Interviewer: The target is an MGMT family protein from Gammaproteobacteria.

Target sequence: MDKPQKIISVVKLIPKGSVASYGQVADLAGLPRRARLVGKVLREADDSSLPWHRVLRANGTIAFEAQSEQGQHQTARLNQEGIVVVSNKVDLKKYQWQPSLTEILLQLNY

Starting nanobody, numbered sequentially: EVQLVESGGGVVQPGGSLRLSCVASRITVSKKDMAWYRQTPGNQRDWLATIETDGSAVYADSVKGRFTVSRDNAKNTVYLQMNSLRPEDTALYYCRDYKGRYWGQGTLVTVSS

Modelled complex:
Amino acid sequence: MDKPQKIISVVKLIPKGSVASYGQVADLAGLPRRARLVGKVLREADDSSLPWHRVLRANGTIAFEAQSEQGQHQTARLNQEGIVVVSNKVDLKKYQWQPSLTEILLQLNY
Amino acid sequence: EVQLVESGGGVVQPGGSLRLSCVASRITVSKKDMAWYRQTPGNQRDWLATIETDGSAVYADSVKGRFTVSRDNAKNTVYLQMNSLRPEDTALYYCRDYKGRYWGQGTLVTVSS
């Protein structure tokens, strides 16, 4: 699997109602310190089923301005899943995805 | 060569209703997140609503509770039901694949007393 496919595979595993950071996705994809690549891959992906809205900055902030089209849309998608967004930020202590290492290794065919 | 044809706009009094239609070609509306936008002169297009591939819908706060997005997969058509219209809803309305880049000509909605 090439690097973009690894990233997409990890993002597809994020459950409804949970979020992950760009860095967390990169780490789980076996691409440590490649958080910018995660952003690029998600921006360029042409897969409508990809839950890109569940990926946030490391502090829980949505990467788009709150009043922008993309920020409002992402906020609306998160709220629909029961994820509370306040001031463009999600409480990671409550909503951050916490997969076991065993679960990830079994799901991603490393 | 994606084509999007919006229709159903017109002149309506405040408090009235309209249903807009968006007929798509060269994309399958059931396989895309399809969105509605509106634009007033001199301003950027504002996102209003998206119907997702699983059939669920999300709305901008400005229209939530008044507008409803839906689709008919057999007709490859997306709809926007607009209720309780206000003069500030006067705009040119567009649909689009949310991640796409193609725009139609839009359909004009005028809400005036």

Designer: All structures and outcomes here are computed, and none is measured.

Interviewer: The first step is Thr50Tyr in the binder's CDR2, where threonine hydrogen-bonds to and rests against the target's His73. What happens?

Designer: Predicted binding is weaker, and the model cannot place the binder reliably. The ring may be too bulky beside His73. Threonine stays.

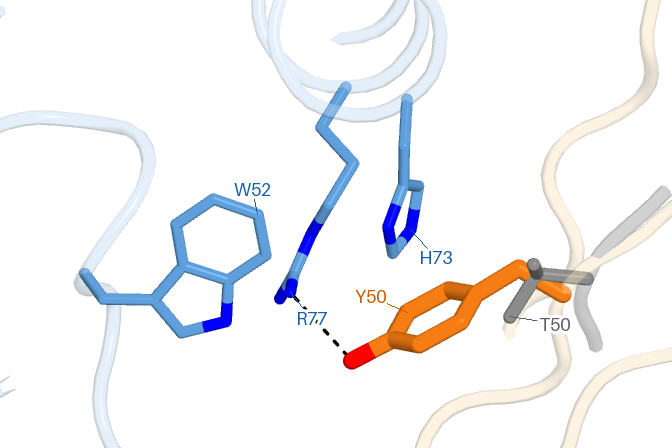
Thr50Tyr near the target's Trp52, His73 and Arg77, with the old side chain gray, the new one orange and target residues blue. Throughout, dashed lines are the polar contacts of just the one model drawn; only those that persist from model to model count as bonds in the text.

Interviewer: What about Lys99Tyr in CDR3? The lysine only grazes the target's Leu42, Ala45 and Trp52.

Designer: It underperforms in silico, without a dependable pose. Such faint contacts explain little, though the lysine's charge or flexibility may matter.

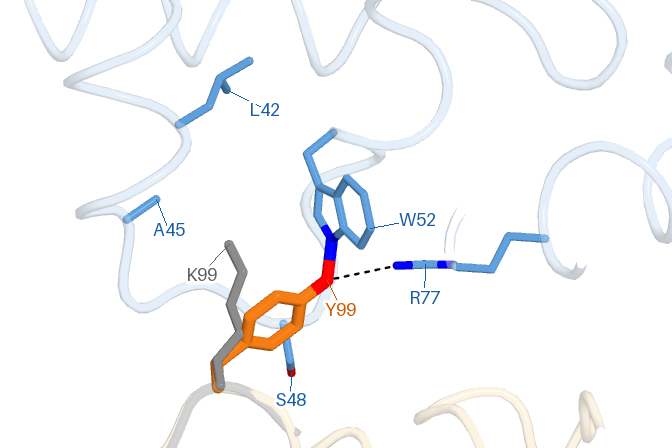
Lys99Tyr with the target's Leu42, Ala45, Ser48, Trp52 and Arg77.

Interviewer: Ser56Ile changes a CDR2 serine that brushes the target's Gln80.

Designer: Predicted binding is about the same. The pose is too uncertain to interpret, and the starting sequence remains the working design.

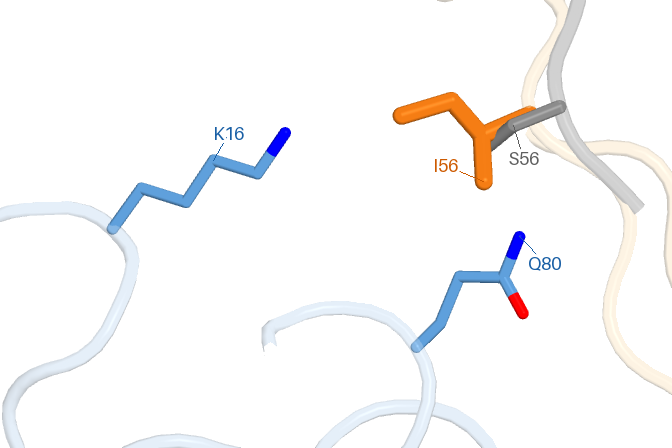
Ser56Ile with the target's Lys16 and Gln80.

Interviewer: And Asp33Gly, in CDR1? The aspartate has only slight contact with the target's Ser48 and Arg77.

Designer: Predicted binding is much stronger, so this becomes the working design. Glycine merely skims Ser48, but the binder's Glu52 gains a hydrogen bond to the target's His73. The binder's Tyr98 leaves Glu69 and switches its hydrogen bond from His73 to the target's Trp52. In these surroundings, removing the side chain may let its neighbours settle better.

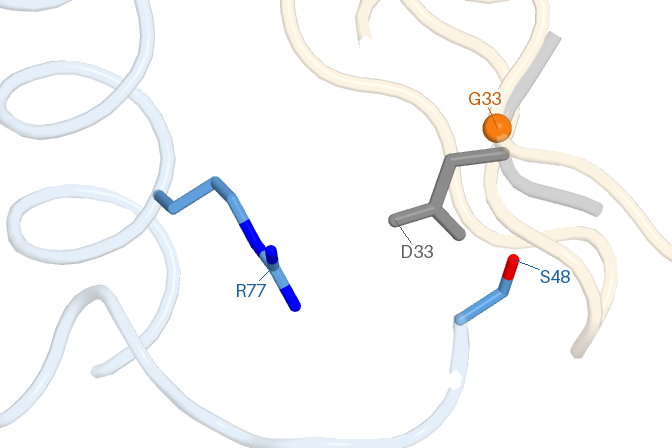
Asp33Gly with the target's Ser48 and Arg77.

Interviewer: Thr50Glu puts an acid in place of the threonine that bonds to and packs against the target's His73.

Designer: That gives a poorer predicted binder, and it is dropped. Glutamate keeps the hydrogen bond but not the packing. The binder's Tyr98 gains a bond to the target's Ser48 backbone, while its Glu52 loses the one to His73. Two acids so close together may compete.

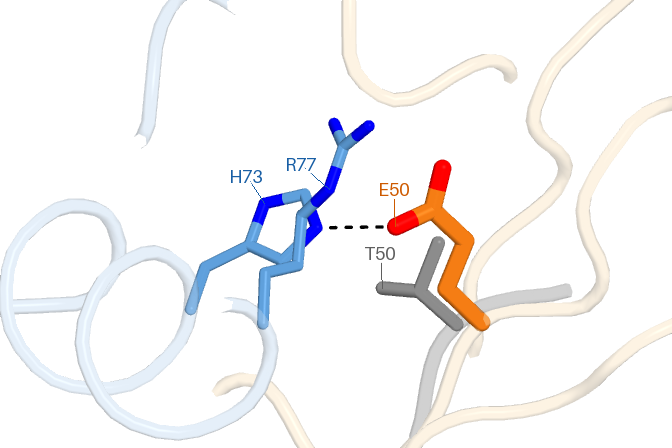
Thr50Glu with the target's His73 and Arg77.

Interviewer: How does Lys31Arg fare? This CDR1 lysine now hardly reaches the target's Ser48.

Designer: The model sees little difference, so lysine stays. Arginine has the same charge and the same marginal contact.

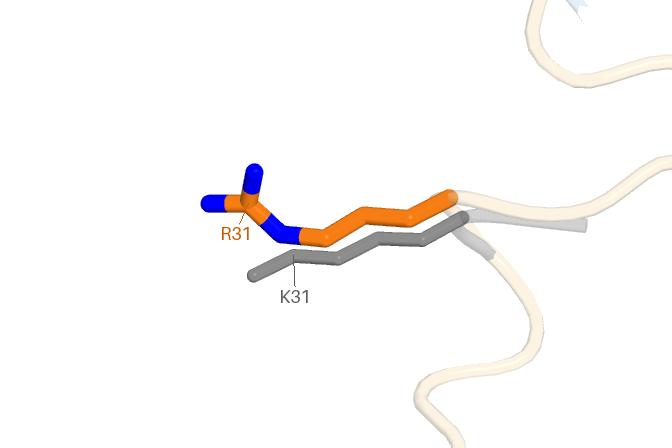
Lys31Arg, with no target residue close enough to be drawn.

Interviewer: The next step combines Thr50Glu, Glu52Gln, Ala57Leu and Tyr98Trp. What do the old residues touch?

Designer: Thr50 engages the target's His73, while Glu52 bonds to His73 and forms a salt bridge with Arg77. Ala57 bonds through its backbone to Gln80. Tyr98 bonds to the target's Trp52 and Arg77 and lies against Trp52 and His73.

The combination is predicted to improve binding greatly, and all four mutations enter the working design. Glu50 bonds to and packs against His73 and takes over the Arg77 salt bridge, while Gln52 makes only light contacts. Leu57 keeps the backbone bond, and Trp98 lies against the target's Ser48 and Trp52. In the binder's framework, Asp46 and the Trp47 backbone gain bonds to the target's Gln72. Neutralizing position 52 plausibly frees Glu50 to pair with Arg77, but this step cannot credit any single mutation.

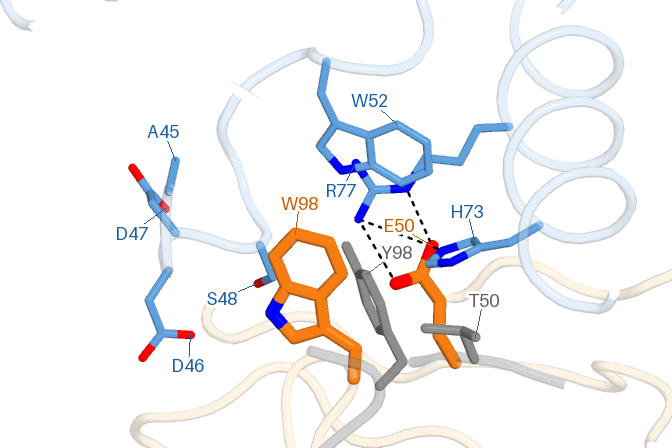
Tyr98Trp and Thr50Glu with the target's Ala45, Asp46, Asp47, Ser48, Trp52, His73 and Arg77.

Interviewer: Ser56Ile comes up again, with the serine now making no lasting target contact.

Designer: This time the design is more likely to bind, by the model, and isoleucine is carried forward. It only brushes the target's Gln80, but the binder's Thr53 gains a hydrogen bond to Ser48. The branched side chain may steady CDR2 in a way that depends on its new neighbours.

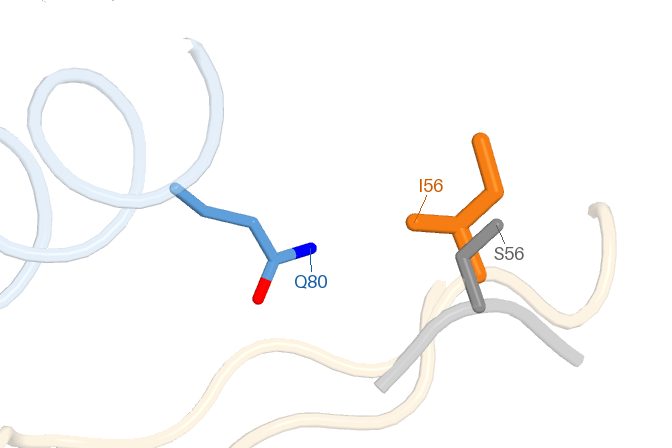
Ser56Ile with the target's Gln80.

Interviewer: What about Glu50Thr, Gln52Leu, Thr53Ser and Trp98Phe together? On the target, Glu50 holds His73 and Arg77, Gln52 rests on Ser48 and Arg77, Thr53 bonds to Ser48, and Trp98 covers Ser48 and Trp52.

Designer: Predicted binding is far weaker, and none is kept. The pose shifts, with Thr50, Leu52 and Phe98 all gathering at His73. The Arg77 salt bridge, position 53's bonds to Ser48 and the framework bonds to Gln72 disappear. Those losses probably add up, though the blame cannot be divided here.

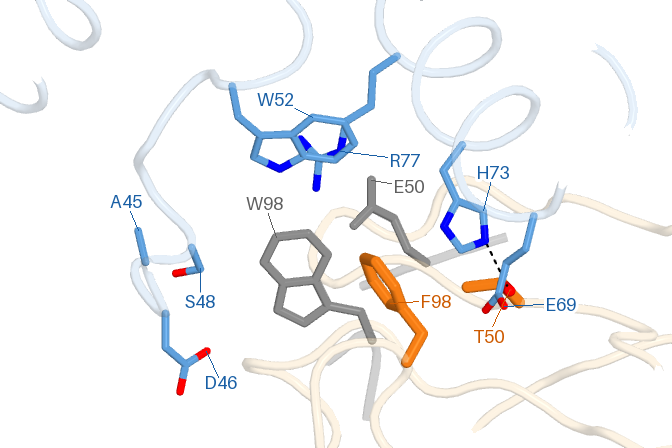
Trp98Phe and Glu50Thr with the target's Ala45, Asp46, Ser48, Trp52, Glu69, His73 and Arg77.

Interviewer: And Glu50Thr alone, replacing the residue that links the target's His73 and Arg77?

Designer: It underperforms badly in silico, so glutamate stays. Threonine still leans on His73, but the hydrogen bond and salt bridge go. The framework's bonds to the target's Gln72 and Val58's packing against its Gln80 are lost too. Glu50 thus matters in this design, probably because its length and charge let it reach both partners once the binder's Glu52 is gone.

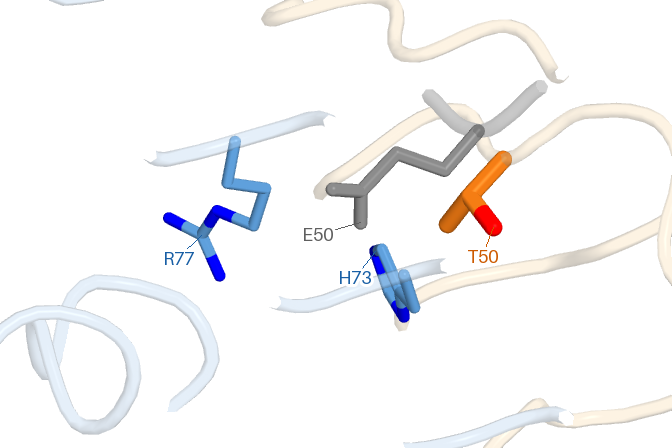
Glu50Thr with the target's His73 and Arg77.

Interviewer: Gly33Gln adds a side chain where glycine just skims the target's Ser48.

Designer: The result is a much poorer predicted binder, and glycine remains. Glutamine bonds to Arg77 and the Ser48 backbone and packs against Ser48. However, the binder's Lys32 loses its salt bridge to the target's Asp46, and the framework bonds to Gln72 vanish. Fitting this longer side chain may pull the wider interface out of alignment.

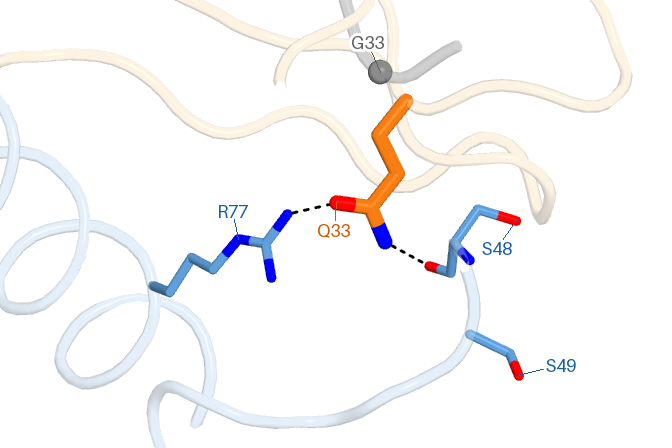
Gly33Gln with the target's Ser48, Ser49 and Arg77.

Interviewer: What does Asp54Gly do? That CDR2 aspartate rests against the target's Ser49.

Designer: Predicted binding is essentially unchanged, as is the working design. Glycine makes no persistent contact, which suggests that touching Ser49 contributes little.

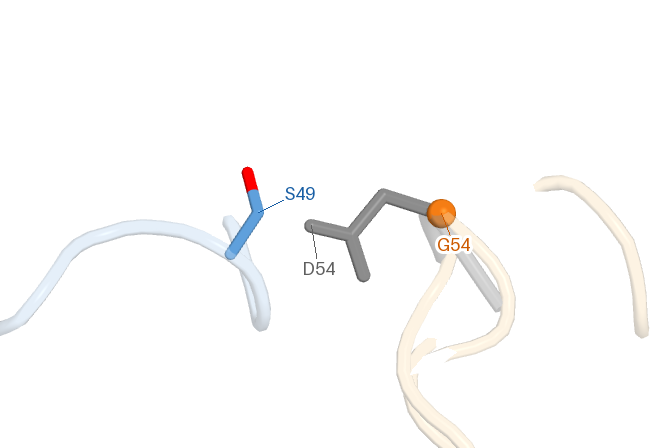
Asp54Gly with the target's Ser49.

Interviewer: Gly33Asp restores the original residue, replacing the glycine beside the target's Ser48.

Designer: It performs about equally in silico, and glycine is retained. Aspartate forms a salt bridge with Arg77, while the binder's Lys32 loses its bridge to the target's Asp46 and Thr53 loses its bonds to Ser48. These may cancel out. Glycine's earlier advantage seems to depend on context, perhaps on the binder having an acid at 52.

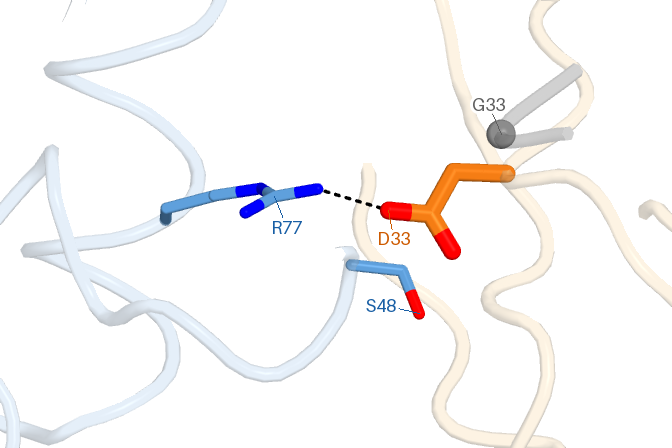
Gly33Asp with the target's Ser48 and Arg77.

Interviewer: Then come Ile56Asp, Val58Ile, Tyr59His and Arg96Glu together. Ile56 grazes the target's Gln80, Val58 packs against Ala76, Arg77 and Gln80, Tyr59 skims Ala76 and Gln80, and Arg96 in CDR3 pairs with Glu69.

Designer: They are predicted to impair binding severely, and are discarded. No reliable pose emerges. Turning the salt bridge with Glu69 into a meeting of like charges is a plausible cause, but the other mutations may contribute.

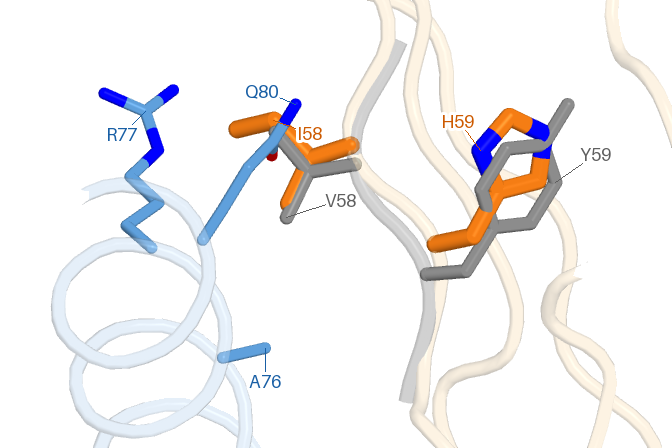
Val58Ile and Tyr59His with the target's Ala76, Arg77 and Gln80.

Interviewer: And Tyr59Asn, at that tyrosine lightly touching the target's Ala76 and Gln80?

Designer: The design is about as likely to bind, by the model, so tyrosine stays. Asparagine keeps the same faint contacts, and the binder's Asp61 gains a bond to the target's Asn79. The ring appears dispensable.

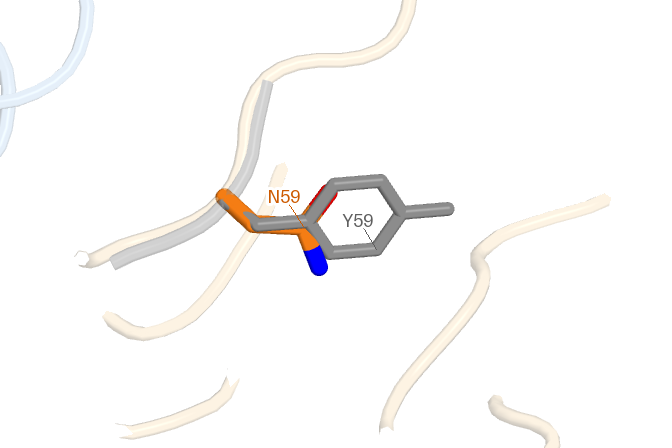
Tyr59Asn, with no target residue close enough to be drawn.

Interviewer: Asp54Phe swaps the aspartate against the target's Ser49 for an aromatic residue.

Designer: Predicted binding is much weaker, and aspartate remains. Phenylalanine also rests on Ser49, so the contacts do not explain the result. Since glycine is tolerated, hydrophobic bulk is a likelier problem than the lost charge.

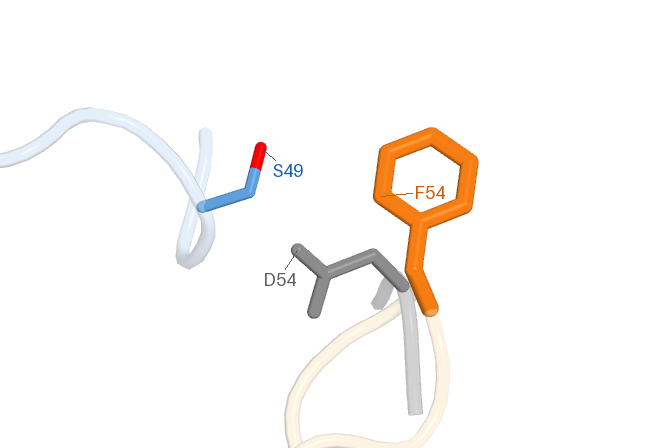
Asp54Phe with the target's Ser49.

Interviewer: Which design comes out best overall?

Designer: The one carrying Asp33Gly, Thr50Glu, Glu52Gln, Ser56Ile, Ala57Leu and Tyr98Trp. Its predicted binding is far stronger than the start's, and its interface is confidently modelled.

Final sequence: EVQLVESGGGVVQPGGSLRLSCVASRITVSKKGMAWYRQTPGNQRDWLAEIQTDGILVYADSVKGRFTVSRDNAKNTVYLQMNSLRPEDTALYYCRDWKGRYWGQGTLVTVSS

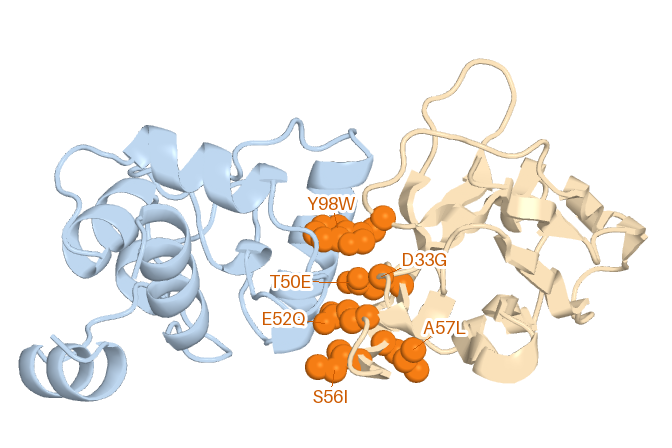
The whole final complex, with the target pale blue, the binder pale orange and side chains that differ from the start as orange spheres.

Interviewer: What does this target want from a binder?

Designer: The predictions favor a binder that grips the helix running from Glu69 to Gln80. The clearest preference is for glutamate at binder position 50, reaching the target's His73 and Arg77, with neutral glutamine beside it at 52. Along that helix, the binder's Trp47 and Val58 supply nonpolar packing, its Asp46 bonds to Gln72, and its Arg96 offers a positive charge to Glu69, though none of these is tested alone.

At the target's neighbouring loop, the favored design has a large aromatic, Trp98, against Ser48 and Trp52, a hydroxyl from Thr53 for Ser48, and positive Lys32 for the target's Asp46. Isoleucine at binder position 56 helps modestly in this setting, while 31 and 59 tolerate the single swaps tried.

The predictions argue against tyrosine at binder positions 50 or 99, glutamine at 33, phenylalanine at 54 and acids at both 50 and 52. Reversing Arg96's charge is also suspect. They favor side chains that fit with their neighbours, since a new local contact can cost bonds elsewhere.